Minibinder designs against the putative sorbose reductase-like protein SOU2

The starting design is a 64-residue minibinder that sits along a strand and the neighbouring helices of its target, the putative sorbose reductase-like protein SOU2 from leotiomyceta. Structures are computed, and binding changes come from a model's rating of each interface rather than from experiment.

Target sequence: MTTDVDSVFYCARAAGLHWRRQKLEQTTIDGKKLEPAFRQGSFVATASMSGSIVNVPQQQAAYNAAKAGVIHLCKSLAVEFVGFARVNTVSPGYIATEISSFAPSETKDVWRKKTPMGREGECHELKGAFLYLASDAASYTTGADLIVDGGLSNMVFNVE

Starting binder: SSRKVLVKPHGEGGMKAYLASMEQFLESFDDDDDFFSLFEEVDFDDFDDLDNYDDLRVVIVLLF

Co-folded model of the target and the binder:
């Protein structure tokens, strides 16, 4: 299974080889001196709120398990990469995309009702999460999962 | 189902405000798409593509 977990792991391993060399030696892969001096890298992967909660009524157990795997893998890598890189995840909720625009309105109504902010997020609303985690503003943040879901993962729904 | 890997190499140029602080980045950020224009997209199906880079600073893996 070429799972999201496998994909994240292989990308992180390849990046980690660069970052470890860059930190310890201050060189490019071909041995040239790095300028400016390298301090740390940043690895950010997309997970999902479904890695932390179980969506109903959809039957998506394998997807949910994979996204939970990405989150926990990145927490483990965050510890392993201490000293040369930070490792974090962004976990989106329901985001308005070209694909989701084809979903029936009844389906979108369920998403909106389950979301405390009452709407899907827009793609541009994820950019700030990636910007923060990727940048030096997040210098003390590693092993974090930043959920961007309009509050969905924190609600108990009452159906009336 | 779409997969993308976004890569920002280490070194000067292109990412100055990005590497300094959120405030400096936001001042340089003009349009909603400007953030991702700072990155190079790599074919996710070929993990050896990262070996083609001389150095790295940031890697973002987008799995939607």

The binder's C-terminal strand pairs with target Ser42 to Thr46 through backbone hydrogen bonds. Its first helix rests on target Leu131, its second on target Ser7, Tyr10 and Cys11, and the loop before the strand runs past target His18 and Trp19. Replacements are always in the binder. Each mutant is made from the current lead, initially the starting design, and compared with it.

The first mutant changes Tyr18 to Arg, Leu50 to Tyr and Val59 to Phe. Tyr18 has no steady contact, Leu50 lies against target Cys11 and Ala14, and Val59, in the paired strand, touches target Trp19 and Phe43. The combination is predicted to be unfavorable for binding. The model cannot place this mutant reliably, so crowding by the two new rings is only a possibility.

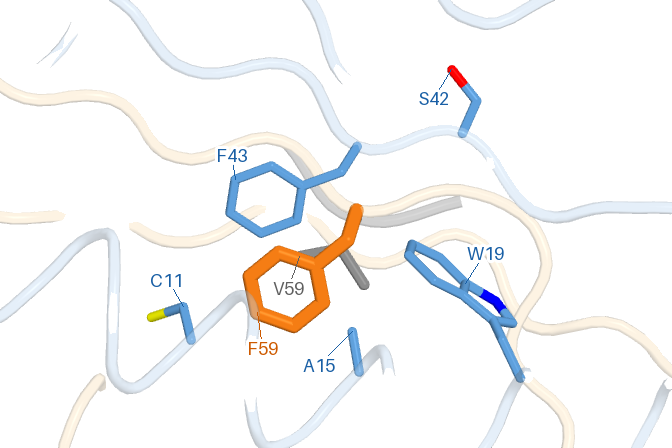
Val59 to Phe near target Trp19, Ser42 and Phe43, with the old side chain gray, the new one orange and target residues blue. Here and below, any dashes link polar atoms that lie close in one sampled model; only those that persist from model to model count as bonds in the text.

The next mutant changes Lys8 to Val and Leu63 to Ile. Lys8 makes no lasting contact, while Leu63 touches target Asp4 and hydrogen-bonds through its backbone to target Lys67. Following these replacements, predicted binding is enhanced. The pose shifts, the binder's Val8 meets target Cys11, and Ile63 adds packing on target Val8 and a backbone bond to target Thr46. Both new residues are β-branched and favor strands, which may help. This becomes the current lead.

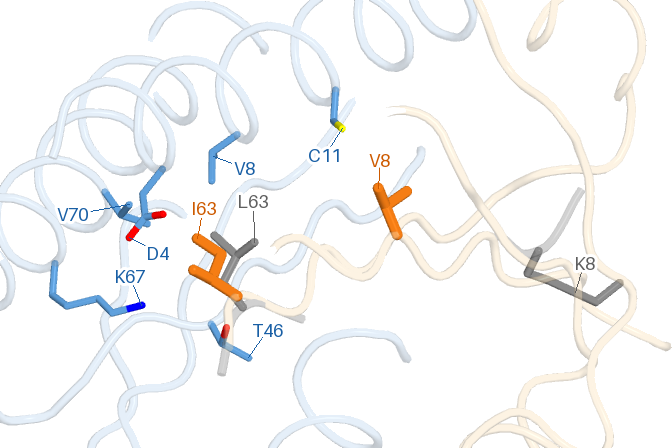
Leu63 to Ile and Lys8 to Val, with target Asp4, Val8, Cys11 and Thr46.

Gly11 to Asp, Met22 to Leu and Val42 to Ile come next. Only Met22 has a steady contact, with target Ala134. For this mutant, predicted affinity falls. Asp11 grazes target Pro36, Leu22 moves to target Leu131, and the shifted binder loses the packing of its Val8. Losing a flexible loop glycine may be responsible, though that replacement is not isolated.

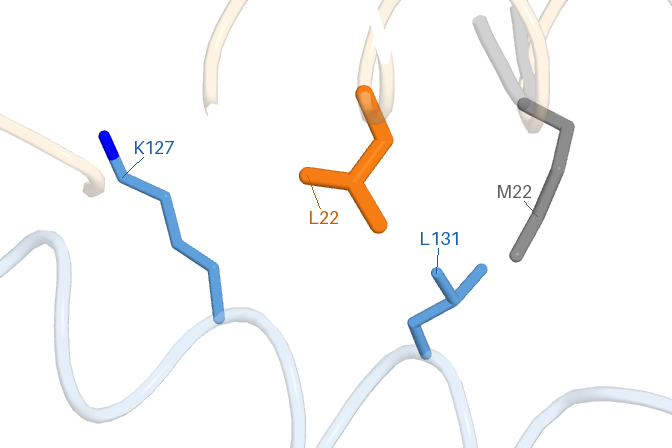
Met22 to Leu near target Lys127 and Leu131, with the old binder laid onto the new pose.

Another mutant changes Met15 to Ile and Ser21 to Thr, both in the binder's second strand and clear of the target. The pair is predicted to be about neutral for binding. Neither new side chain reaches the target, which probably explains the lack of effect, and the lead stays.

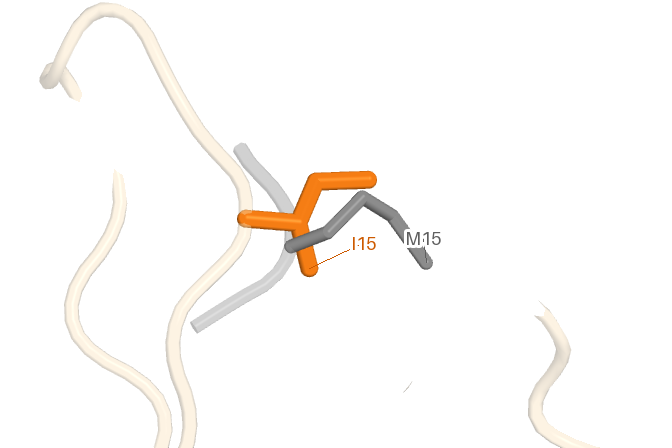
Met15 to Ile, with no target residue close enough to draw.

Pro9 to Arg is then paired with Met22 to Leu. Pro9 is off the interface, and Met22 rests on target Ala134. With these replacements, modelled binding is enhanced. Leu22 keeps that contact and Arg9 makes none, so the contacts do not explain the gain. Removing proline could help the binder's first strand by restoring a backbone NH. Both replacements are carried forward.

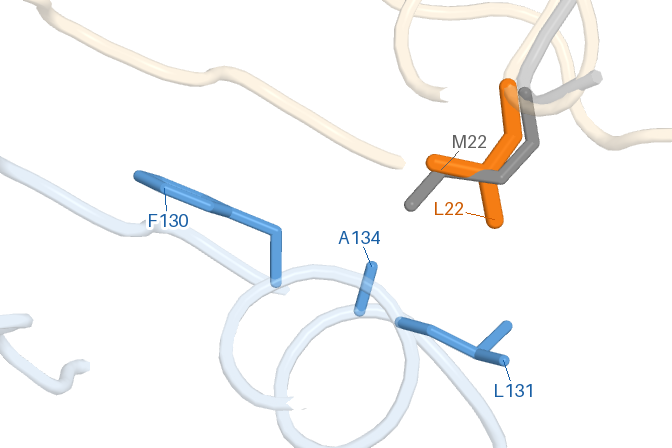
Met22 to Leu beside target Phe130, Leu131 and Ala134.

The next mutant changes Arg3 to Tyr, Phe47 to Ile and Ile60 to His. Arg3 forms a salt bridge with target Asp136, Phe47 touches target Ala14, and Ile60 touches target Phe130. Computed affinity falls relative to the current lead. Tyr3 has no steady partner, Ile47 only brushes the target, and His60 sits against target Val44 and Phe130. A polar ring on that hydrophobic patch is one plausible cost.

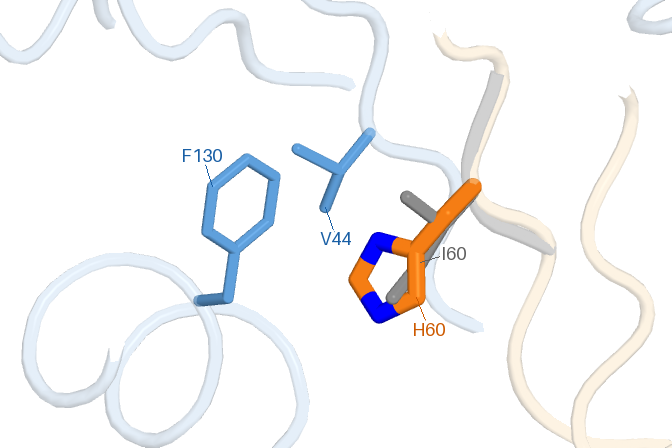
Ile60 to His with target Val44 and Phe130.

Arg3 to Ile is combined with Phe44 to Glu and Ile63 to Leu. Arg3 holds its salt bridge, Phe44 lies on target Tyr10, and Ile63 touches target Asp4 and Val8. The set is predicted to be strongly unfavorable for binding. The pose shifts, Ile3 just reaches target Ser7, Glu44 makes no steady contact, and Leu63 trades target Val8 for Val70. Extra charge in an already acidic stretch of the binder may contribute, as may the loss of β-branching at 63.

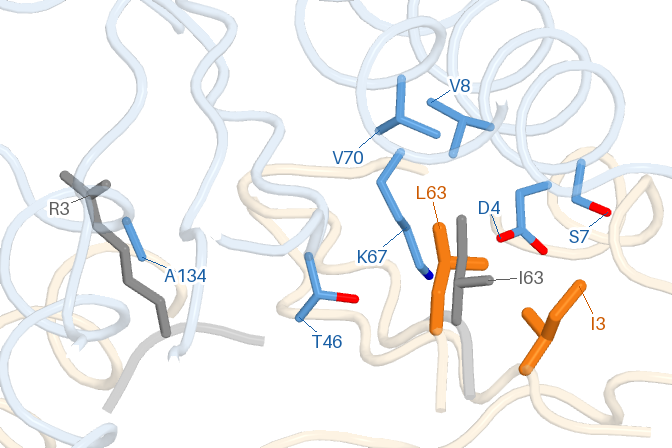
Ile63 to Leu and Arg3 to Ile, with target Asp4, Ser7, Val8, Thr46 and Val70.

Phe47 to Ala and Asp54 to Gln follow. Phe47 rests on target Ala14, while Asp54 lies against target Thr28 and Ile29 and bonds to the latter's backbone. After these replacements, predicted binding is greatly reduced. Ala47 hardly reaches target Tyr10, and Gln54 extends to target Asp30. The binder shifts, losing its Arg3 salt bridge and Val8 packing. Alanine may be too small here, or the longer glutamine may displace the loop.

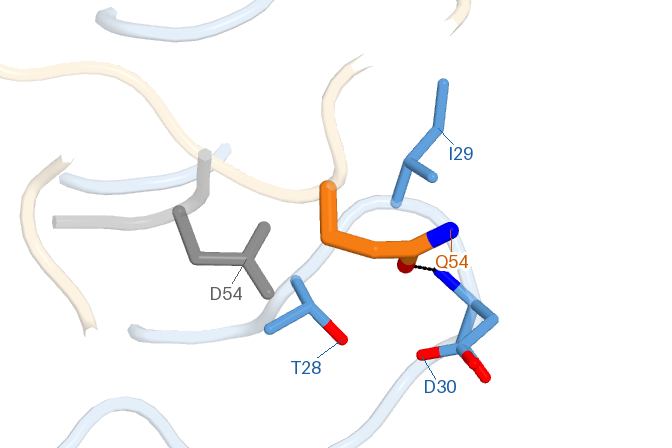
Asp54 to Gln near target Thr28, Ile29 and Asp30, with the old binder laid onto the new pose.

The next mutant changes Lys16 to Arg and Ser21 to Thr, neither of which touches the target steadily. Its predicted affinity rises. The new residues also stay off the interface, although the binder's Asp33 is no longer close to the like-charged target Glu98. Any benefit is probably indirect, and this becomes the current lead.

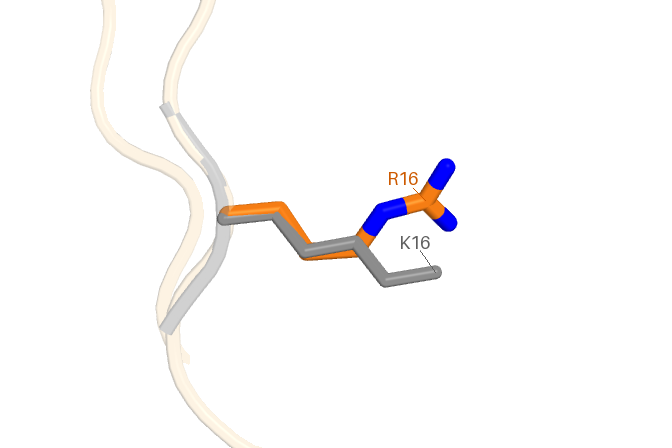
Lys16 to Arg, with no target residue within drawing range.

Leu56 to Val and Arg57 to Phe alter the approach to the paired strand. Their backbones bond to target Trp19 and Ser42 respectively, and Arg57 also lies on target Phe38. The pair is predicted to be unfavorable for binding. Both backbone bonds survive, but the Phe38 contact and the Arg3 salt bridge go. Arginine's long, flexible chain may fit here better than a rigid ring.

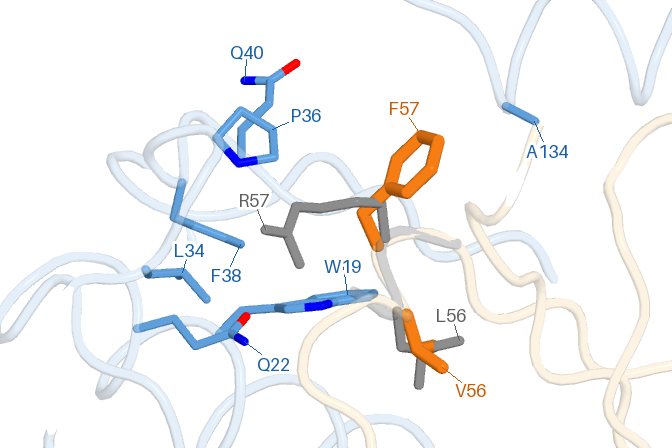
Arg57 to Phe and Leu56 to Val, with target Trp19, Gln22, Leu34 and Phe38.

Another mutant changes Leu26 to Glu and Arg57 to Asp. Leu26 sits against target Lys127 and Leu131, and Arg57 against target Phe38. Following these replacements, computed binding is sharply reduced. Glu26 keeps the same neighbours but forms no salt bridge with the lysine, and Asp57 loses Phe38. A carboxylate against leucine is probably costly, and both replacements make an acidic binder more negative.

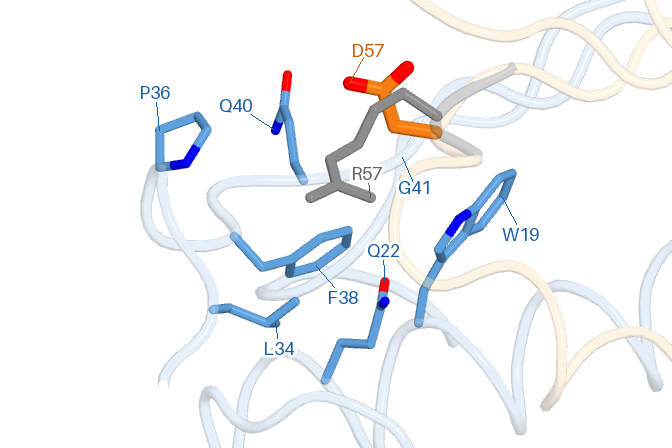
Arg57 to Asp near target Trp19, Gln22, Phe38 and Gln40.

Met15 to Trp, Leu22 to Phe and Tyr53 to His are tried together. Met15 now touches target Ser7 and Tyr10, Leu22 touches target Ala134, and the Tyr53 backbone bonds to target His18. For this mutant, modelled affinity falls. Trp15 trades target Tyr10 for Cys11, Phe22 adds target Leu131, and His53 keeps the bond. These contacts offer no clear explanation, though the larger rings may fit less well.

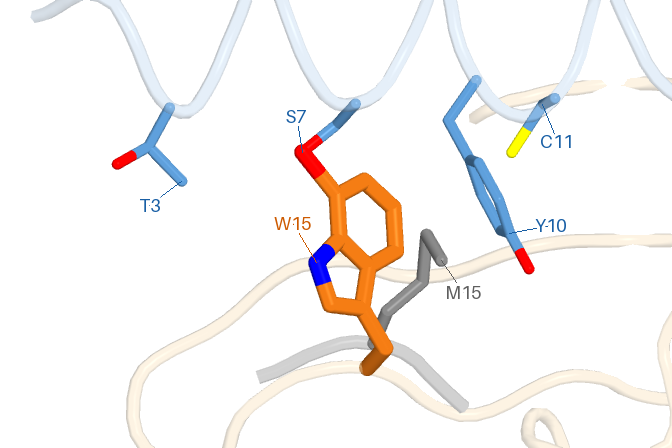
Met15 to Trp with target Thr3, Ser7, Tyr10 and Cys11.

The next mutant changes Arg3 to Ile and His10 to Ile. Arg3 pairs with target Asp136, and His10 hydrogen-bonds to target Asp4 and Ser7. Together they are predicted to be roughly neutral for binding. Ile3 has no steady contact, and Ile10 simply packs against target Ser7. Either those polar bonds are dispensable or the two effects cancel. The lead is unchanged.

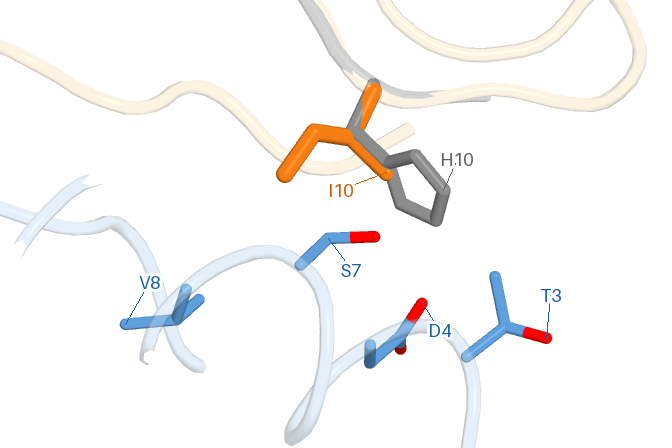
His10 to Ile with target Thr3, Asp4, Ser7 and Val8.

His10 to Ile is then combined with Asp31 to Ser and Phe47 to Val. His10 has the same bonds, Asp31 is off the interface, and Phe47 covers target Arg13, Ala14 and Leu17. With these replacements, predicted binding is enhanced. Ile10 again rests on target Ser7, Ser31 stays clear, and Val47 settles against target Tyr10 and Ala14. Valine may fit this spot well, but the Ile and Ala mutants at 47 carried other changes, so a size preference is uncertain. All three are carried forward.

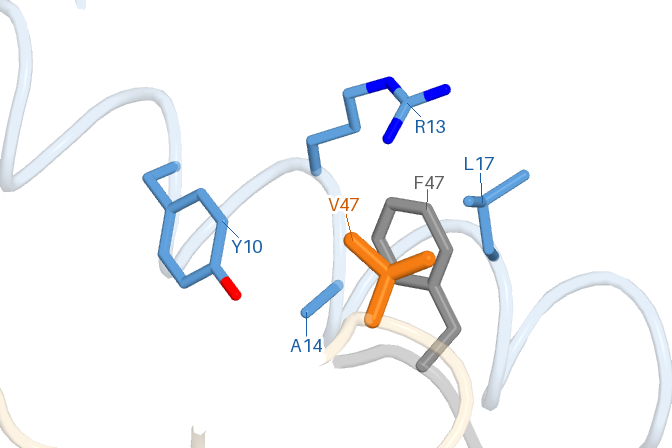
Phe47 to Val with target Tyr10, Arg13, Ala14 and Leu17.

Arg3 to Asn, Leu22 to Tyr and Phe29 to Trp come next. Arg3 binds target Asp136, Leu22 touches target Ala134, and Phe29 nestles among target Cys123, Leu126, Lys127 and Phe130. Predicted affinity falls relative to the current lead. Asn3 finds no partner, Tyr22 makes only glancing contact, and Trp29 moves to target Lys127, Gly128 and Leu131. The bulkier rings probably unseat the first helix, whose Phe25 also leaves target Phe130.

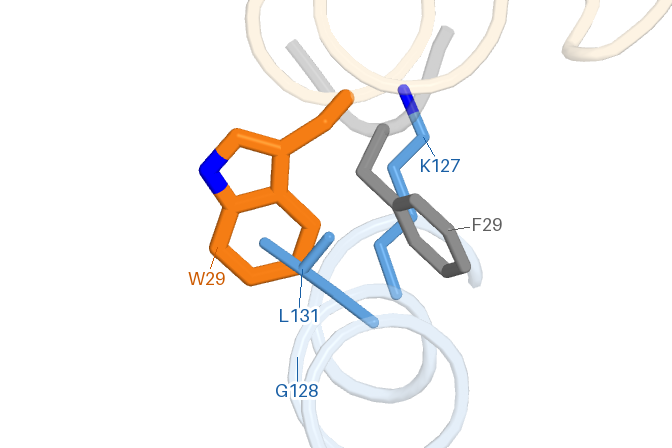
Phe29 to Trp near target Lys127, Gly128 and Leu131, with the old binder laid onto the new pose.

The next mutant changes Val42 to Ile, Phe44 to Val and Asn52 to Lys. Val42 is off the interface, Phe44 covers target Tyr10, Cys11 and Ala14, and Asn52 grazes target Ile29. The set is predicted to be favorable for binding. Ile42 and Val44 make no steady contact and Lys52 still only grazes, so the contacts do not account for the gain. The lysine may offset nearby binder acids. This becomes the current lead.

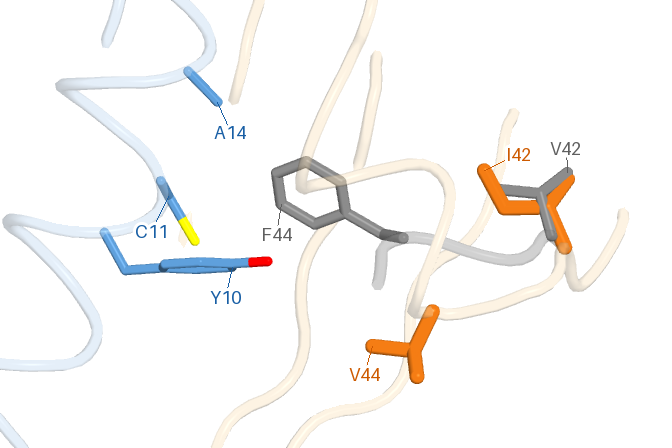
Phe44 to Val and Val42 to Ile, with target Tyr10, Cys11 and Ala14.

Asp48 to Ile and Ile60 to Val follow. Asp48 hydrogen-bonds to target Tyr10, and Ile60 rests on target Phe130. After these replacements, computed binding is essentially unaltered. Ile48 gives up the bond and brushes target Ala14, while Val60 keeps Phe130, suggesting that either branched hydrophobic residue serves there. The lead stays.

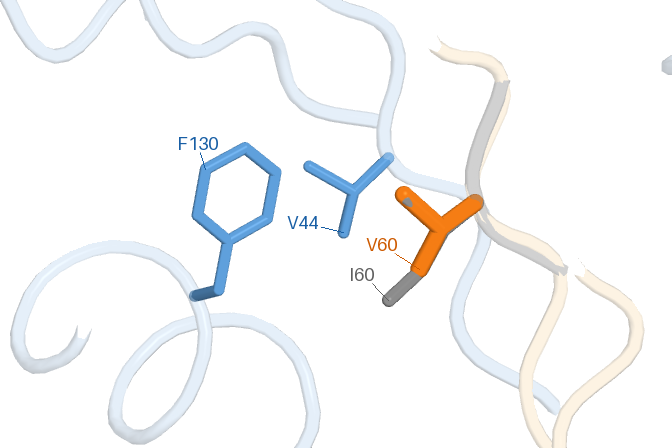
Ile60 to Val with target Val44 and Phe130.

Another mutant changes Leu26 to Phe and Val58 to Trp. Leu26 touches target Lys127 and Leu131, and Val58 touches target Ala134. Its predicted affinity falls. Phe26 adds target Phe130 and Trp58 adds target Ser135, but Arg3 and Leu22 lose their hold around target Ala134. The extra bulk probably pushes these neighbours away.

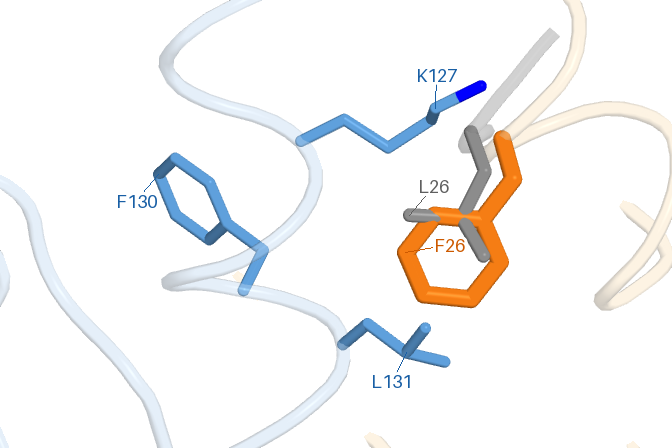
Leu26 to Phe with target Lys127, Phe130 and Leu131.

The best design is the lead that gained Ile42, Val44 and Lys52. It also carries Val8, Arg9, Ile10, Arg16, Thr21, Leu22, Ser31, Val47 and Ile63. It is predicted to bind far better than the start, and its interface is modelled with confidence.

Final binder: SSRKVLVVRIGEGGMRAYLATLEQFLESFDSDDDFFSLFEEIDVDDVDDLDKYDDLRVVIVLIF

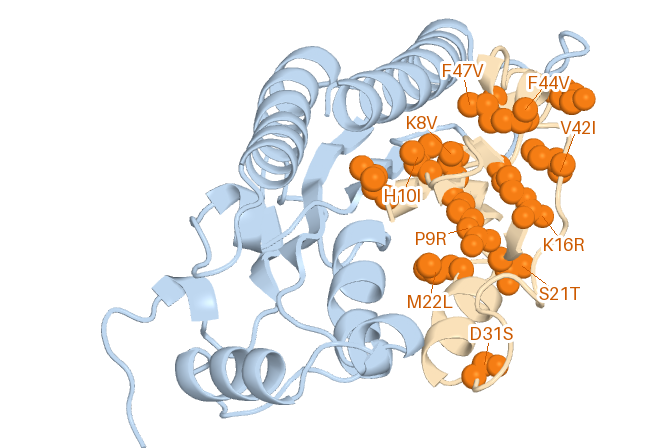
The final complex, with the target pale blue, the binder pale orange and side chains that differ from the start as orange spheres.

For this target, the predictions favor a binder strand paired with target Ser42 to Thr46 and lined with aliphatic, mostly β-branched side chains: Val58, Val59, Ile or Val at 60, Val61, Leu62 and Ile63. On one side, the binder's Leu22, Phe25, Leu26 and Phe29 cover the target helix around Lys127 and Phe130, with binder Asp30 pairing with that lysine. On the other, compact hydrophobic residues at binder positions 8, 10, 47 and 50, together with Met15, meet the target helix from Ser7 to His18. The binder's Asp54 and Arg57 appear worth keeping, whereas its Arg3 salt bridge can be lost without a predicted penalty in at least one combination.

The predictions argue against larger aromatics at binder positions 15, 22, 26, 29, 50, 58 and 59, histidine at 60, and new acids at 11, 26, 44 and 57. Every mutant combines replacements, so these preferences are inferences rather than isolated effects.